The target is a DUF3168 domain-containing protein.

Target sequence: MRQECGSRSKEIDIFIEMSLLIGEHISSVLGLSAVVASKFGERIFPIVIPEGISQYPYIVYGGLSIQPDYTKDGAGQDNTQVQVTVVGKGASETIEMANEIRYKLEGVRAGYAKFTVNDCTVSSIDVEYLQEIDAYAVNIVFNFKTNDK

Starting minibinder: DEEEKRLYREYKAQMKEYLKEVVRILMEMRKLDPDDPRFDELYRENKALVRKMVKLIAKFMYKYQKLEKRRRKGGHHDGDGDDEDDAARAAAQ

The predicted pose of the binder on its target:
Amino acid sequence: MRQECGSRSKEIDIFIEMSLLIGEHISSVLGLSAVVASKFGERIFPIVIPEGISQYPYIVYGGLSIQPDYTKDGAGQDNTQVQVTVVGKGASETIEMANEIRYKLEGVRAGYAKFTVNDCTVSSIDVEYLQEIDAYAVNIVFNFKTNDK
Amino acid sequence: DEEEKRLYREYKAQMKEYLKEVVRILMEMRKLDPDDPRFDELYRENKALVRKMVKLIAKFMYKYQKLEKRRRKGGHHDGDGDDEDDAARAAAQ
């Protein structure tokens, strides 16, 4: 068991848990897509710890915000914003792959052991050229509506 | 091998520093009303940090790929230092 010595350790654990829970959804939905699997294989990573990877293209995801939407009973739906980034070598190919990721996640609902995903919308999409490594990144910000079980 | 271990250690150290800041910002945002102007400012800070973390991952993947490529071609790259210089410079950034 890791030591819990103050608020910083607790906060890091919360972020990791948040990323892993929504990551279960992202990995599950994208893993069911033959198109995604053929292009990305297993290269869909949480931002915290990627597995040792040497191939394009790949996907990295990380949490941006959590906004609880409490009901009067104190229980409610969370609005969780997550950035999903597709990294690839060609601009057009990377954009095309990002559109596929968007369509596979947008609007999808699913249930898991500890939470449900009730909706997924796109908040923004932008394209970056990573000059230092001559690669393209397409950043998609999703808003997931989730409930704890 | 030794170069890969050093690369991974440097990546982990920097990633942990970024992660600490992201978590701090997320915890502050949870305390605020979404209509609070401070909420939007923290969101933008967090988005910028996440973008930096993605770039760090991308740089790590790039450097790792170059090291693996060099190992596969061993005999053809003994005199070429340009890729290594670029990788070392990128790591310093």

All structures and binding changes here come from a computational model that scores predicted interfaces, not from measurements.

## Mutant 1

Q: The binder's M15, in helix 1, grazes target I47 and V48, while D33, in a loop, has no steady contact. What does M15H+D33P do?

A: It is predicted to bind far better and becomes the parent sequence. H15 hydrogen-bonds to the backbone of target I47 and packs against V48 and I49, while P33 stays clear. The histidine, offering both a polar group and a flat ring, is the likelier cause, though it is not tested alone.

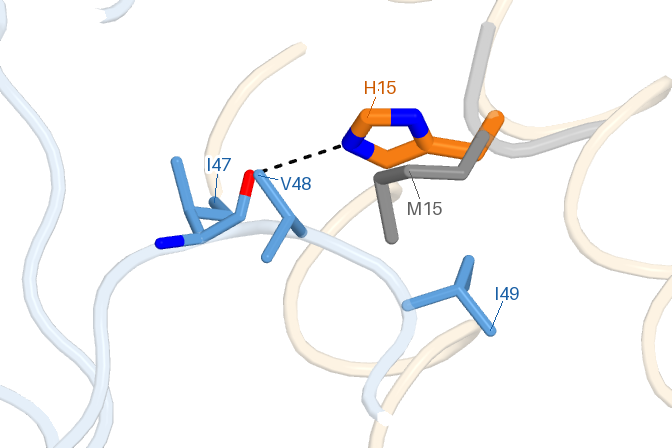
M15H beside target I47, V48 and I49, with the old side chain gray, the new one orange and target residues blue. The close-ups each come from a single predicted structure, whose polar contacts are dashed; the text counts only contacts that most of the models share.

## Mutant 2

Q: In helix 2, the binder's Y62 rests on target I133. How does Y62F fare?

A: The prediction is about level, and the parent stays. F62 also rests on I133, suggesting that the hydroxyl adds little.

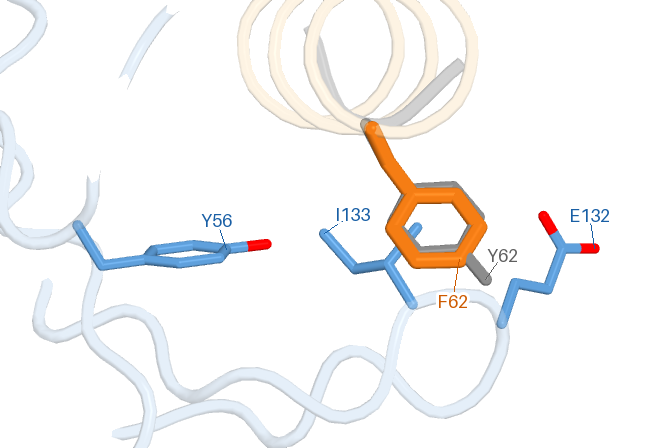
Y62F with target Y56, E132 and I133.

## Mutant 3

Q: Binder Y43 packs against target L64, S65 and Q81 and hydrogen-bonds to Q81; binder E68 lies on target I53. What about Y43M+E68F?

A: This mutant comes out far behind in the prediction. F68 still meets I53, but M43 gives up the S65 contact and the hydrogen bond. Losing tyrosine's ring and hydroxyl may be the cost, although F68 could contribute.

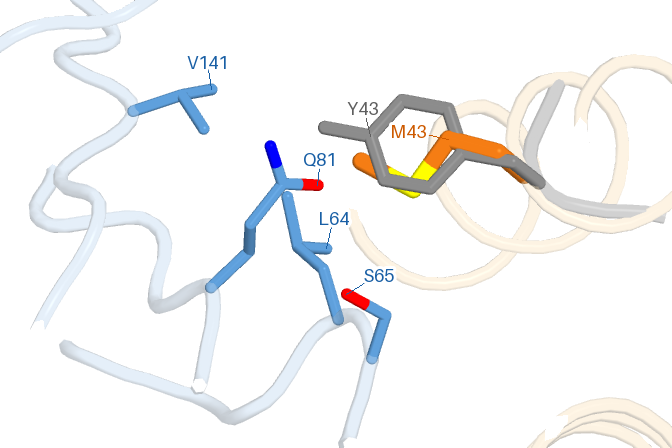
Y43M with target L64, S65, Q81 and V141.

## Mutant 4

Q: The binder's M53 sits against target I47, and its Y64 covers target G52 and I53. What follows from M53E+Y64V?

A: The pair is computed to be strongly unfavorable. E53 still touches I47, placing a charge against a hydrophobic side chain, and the short V64 only brushes target S54. Either change could explain the drop.

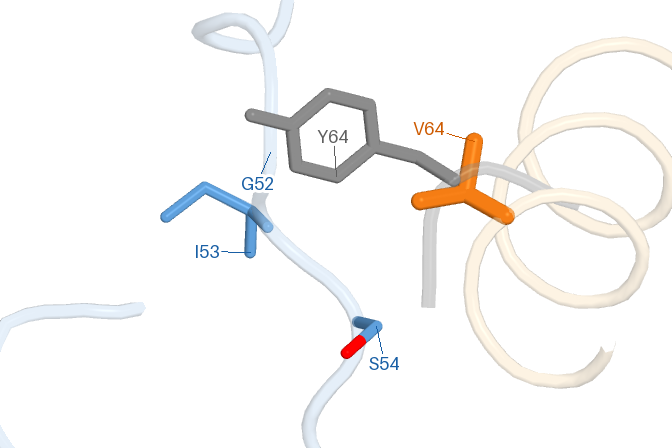
Y64V with target G52, I53 and S54.

## Mutant 5

Q: Binder V54 contacts target I47 and T85, and binder Q65 lies against target S54, hydrogen-bonding to its backbone. Where does V54L+Q65E land?

A: It is far inferior by the score. L54 now meets target V60 and T85, E65 has no steady partner, and the binder shifts on the target. Leucine may be too large here, but the lost hydrogen bond is another candidate.

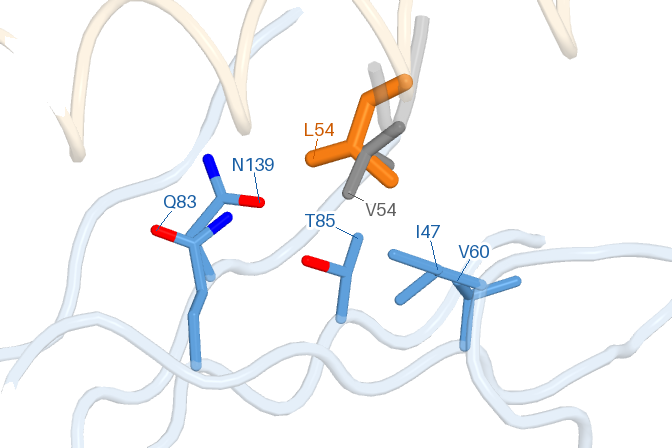
V54L with target I47, V60, Q83, T85 and N139.

## Mutant 6

Q: The binder's K47 skims target L64, Q83, S124 and V141, and its F60 packs against target I49 and P50. Does K47S+F60W change anything?

A: Predicted binding hardly moves, so the parent is kept. S47 only grazes L64, while W60 preserves the packing and adds a hydrogen bond to the P50 backbone. Both substitutions may be neutral, or their effects may cancel.

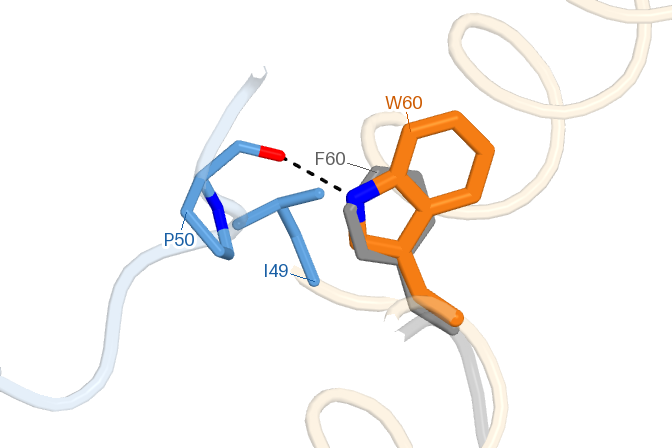
F60W with target I49 and P50.

## Mutant 7

Q: Binder D83, in helix 3, has no lasting contact with the target. What is the effect of D83R?

A: By the score it is essentially a tie, and the parent remains. R83 finds no partner either, which probably explains why reversing the charge matters so little.

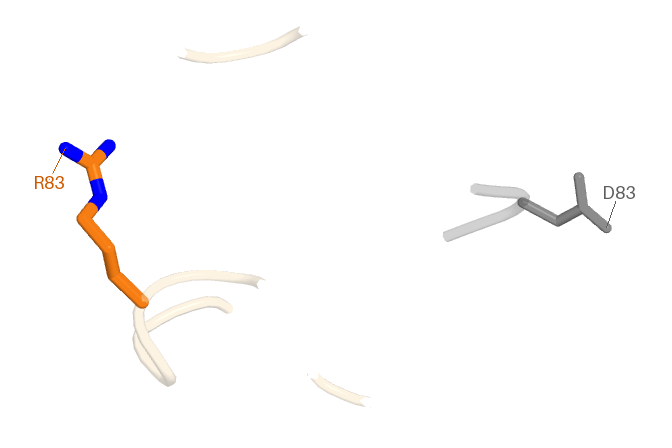
D83R, with the old binder laid onto the new pose and no target residue near enough to draw.

## Mutant 8

Q: Binder N46 hydrogen-bonds to the backbone of target L64, while binder R51 forms a salt bridge with target D126 and leans on N139. How does N46V+R51Q compare?

A: It is predicted to bind much worse. V46 touches L64, but its side chain cannot hydrogen-bond, and the neutral Q51 barely reaches target Q83 and N139. Both polar links disappear together, so their shares of the loss are unknown.

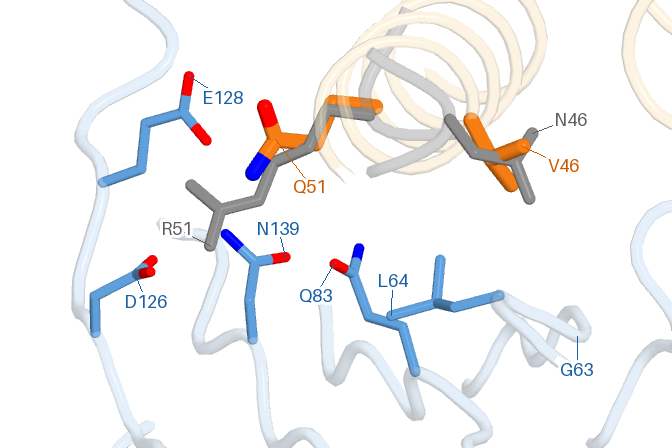
R51Q and N46V with target G63, L64, Q83, D126, E128 and N139.

## Mutant 9

Q: The binder's M29 lightly touches target L64 and S65. What happens with M29A?

A: This single substitution is computed to be very unfavorable, and the model can no longer place the binder reliably. Such light contacts do not explain the result. Perhaps methionine supports the binder's own helix packing.

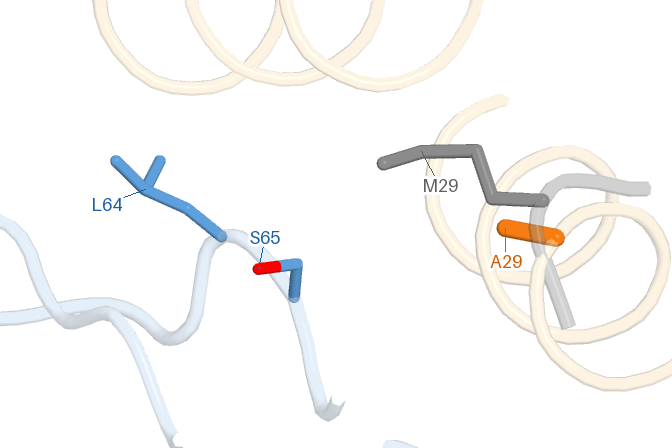
M29A with target L64 and S65.

## Mutant 10

Q: Binder I57 nestles against target I47, V48 and V60, and binder Y64 covers target G52 and I53. What does I57F+Y64M bring?

A: It comes out behind in the prediction. F57 keeps I47 and V60 and trades V48 for target F45 and Y58, while M64 scarcely touches I53. Binder Y8 and H15 lose their packing on target I49. The new ring may disturb the fit, or, as with Y64V, the missing tyrosine may matter.

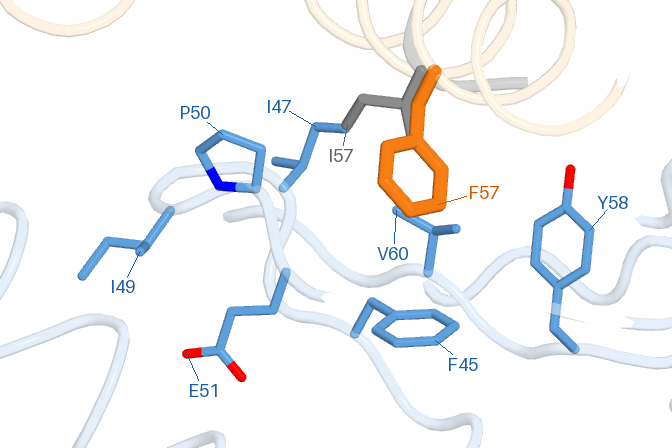
I57F with target F45, I47, I49, P50, E51, Y58 and V60.

## Mutant 11

Q: Binder M27 brushes target E11, and binder Y43 lies across target L64, S65 and Q81, hydrogen-bonding to Q81. How does M27N+Y43N turn out?

A: The mutant is markedly inferior by the score. N27 brushes E11 as before, but N43 barely reaches the tyrosine's partners. Together with Y43M, this suggests that the site needs both bulk and a far-reaching polar group, though neither mutant isolates position 43.

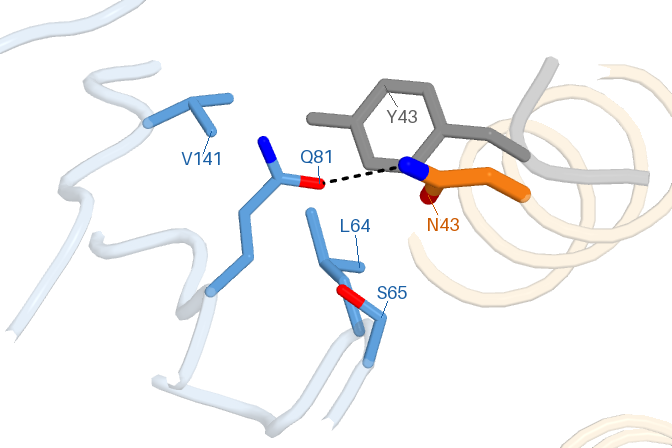
Y43N with target L64, S65, Q81 and V141.

## Mutant 12

Q: Binder H15 hydrogen-bonds to the backbone of target I47 and packs against V48 and I49; binder E68 touches target I53. What comes of H15M+E68Q?

A: Predicted binding is far worse. M15 merely grazes I47 and V48, as at the start, and Q68 has no steady contact. P33 is still present, which supports histidine as the source of the first mutant's gain, although E68Q clouds the comparison.

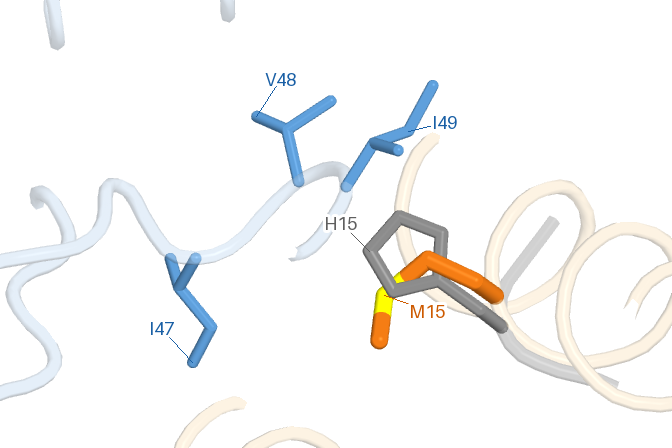
H15M with target I47, V48 and I49.

## Mutant 13

Q: The binder's M27 just reaches target E11, and its R51 pairs with target D126 and contacts N139. What about M27I+R51A?

A: It falls far behind in the prediction, with no reliable pose to inspect. Alanine, like glutamine earlier, cannot form the salt bridge, a plausible shared cause. However, both mutants that replace M27 also fare badly.

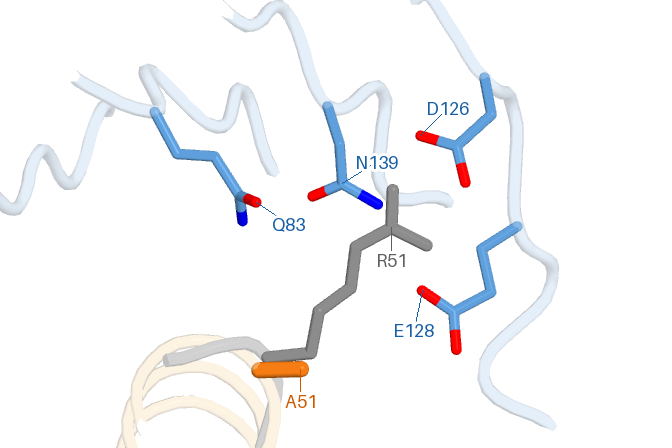
R51A with target Q83, D126, E128 and N139.

## Mutant 14

Q: Binder H15 and N46 hydrogen-bond to the target backbone at I47 and L64, respectively. How does H15R+N46K do?

A: It is computed to be highly unfavorable, and its placement on the target is uncertain. Arginine and lysine can donate hydrogen bonds, but these backbone sites may need the shorter reach and particular geometry of histidine and asparagine. Either substitution could be responsible.

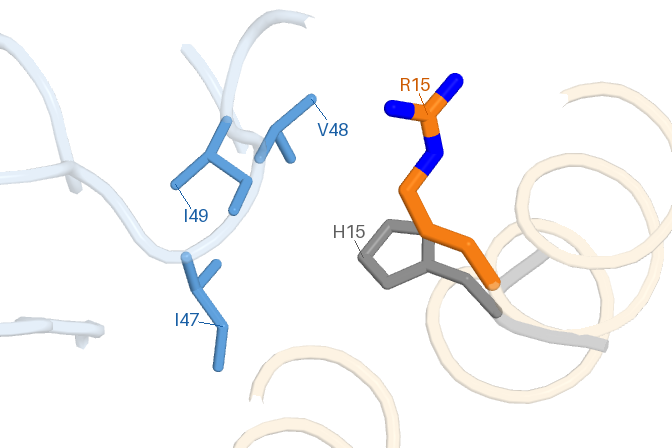
H15R with target I47, V48 and I49.

## Mutant 15

Q: Binder K47 makes only glancing contact with target L64, Q83, S124 and V141. What does K47F do?

A: It is predicted to bind better and becomes the parent sequence. F47 packs against L64. Nearby, binder N46 gains a hydrogen bond to the backbone of target G63, and binder R51 to target Q83. The ring probably covers the hydrophobic leucine better than lysine or serine does, and may steady its polar neighbors.

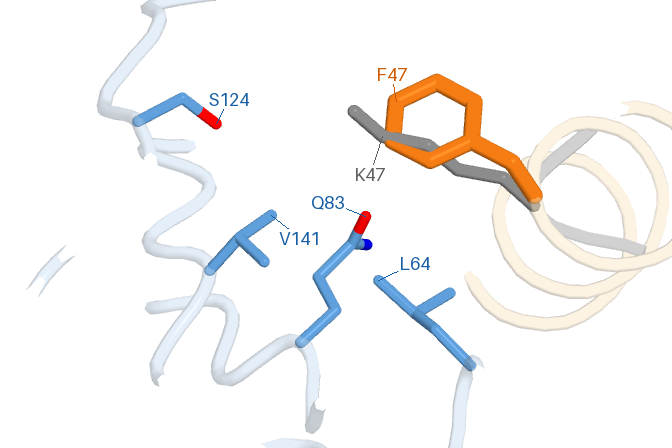
K47F with target L64, Q83, S124 and V141.

## Mutant 16

Q: The binder's I57 fits against target I47, V48 and V60. How does I57L compare?

A: It is far inferior by the score. L57 retains only V60, and binder H15 moves its backbone hydrogen bond from target I47 to V48. Leucine matches isoleucine in size but branches farther out, so shape seems decisive, consistent with the result for I57F+Y64M.

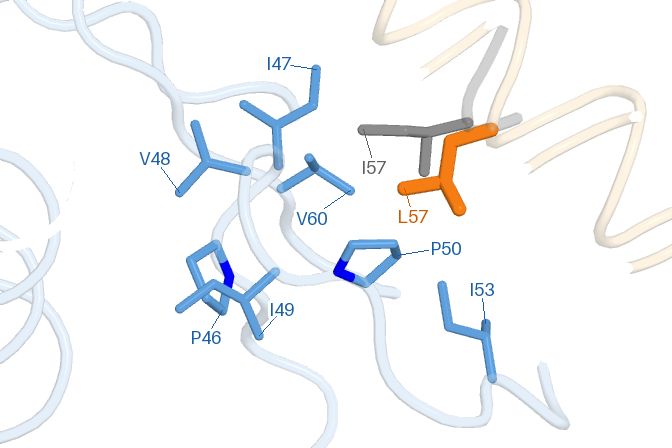
I57L with target P46, I47, V48, I49, P50, I53 and V60.

## Mutant 17

Q: Binder A58 barely reaches target Y58, L130 and I133, and binder Q65 hydrogen-bonds to the backbone of target S54. What is the outcome of A58M+Q65E?

A: It comes out ahead in the prediction and is kept. M58 packs against target V87, L130, I133 and A137, while E65 loses the hydrogen bond and rests on target Y56. Methionine likely fills hydrophobic space that alanine leaves empty, though it is not tested alone. Q65E is evidently tolerated here, casting more suspicion on V54L in mutant 5.

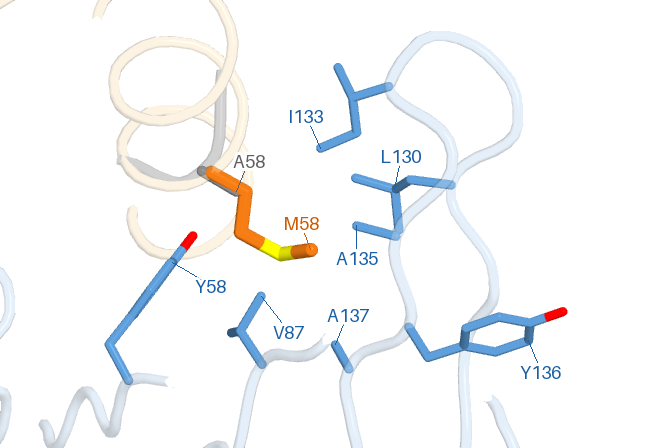
A58M with target Y58, V87, L130, I133, A135, Y136 and A137.

## What the target wants

The best design carries M15H+D33P+K47F+A58M+Q65E and is predicted to bind far better than the start, with a confidently modelled interface.

Final sequence: DEEEKRLYREYKAQHKEYLKEVVRILMEMRKLPPDDPRFDELYRENFALVRKMVKLIMKFMYKYEKLEKRRRKGGHHDGDGDDEDDAARAAAQ

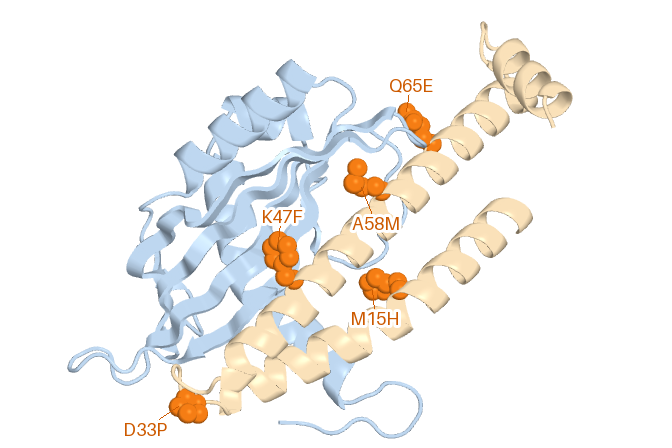
The whole final complex, with the target pale blue, the binder pale orange and side chains that differ from the start as orange spheres.

The predictions favor closely fitted hydrophobic side chains along binder helix 2: phenylalanine at 47 against target L64, isoleucine at 57 against target I47, V48 and V60, and probably methionine at 58 among target V87, L130, I133 and A137. They also favor keeping binder M29 and, less certainly, M53, V54 and Y64.

Well-placed polar groups appear to complete the interface, though the evidence comes from paired substitutions. Binder H15 and N46 hydrogen-bond to the target backbone, binder Y43 reaches target Q81, and binder R51 forms salt bridges with target D126 and E128. Binder positions 60, 62 and 83 tolerate the replacements tried.

The predictions argue against shrinking the binder's M29 or swapping its I57 for leucine. More tentatively, they discourage removing the charge at 51, replacing the tyrosines at 43 and 64, burying a charge at 53, or putting long basic side chains at 15 and 46.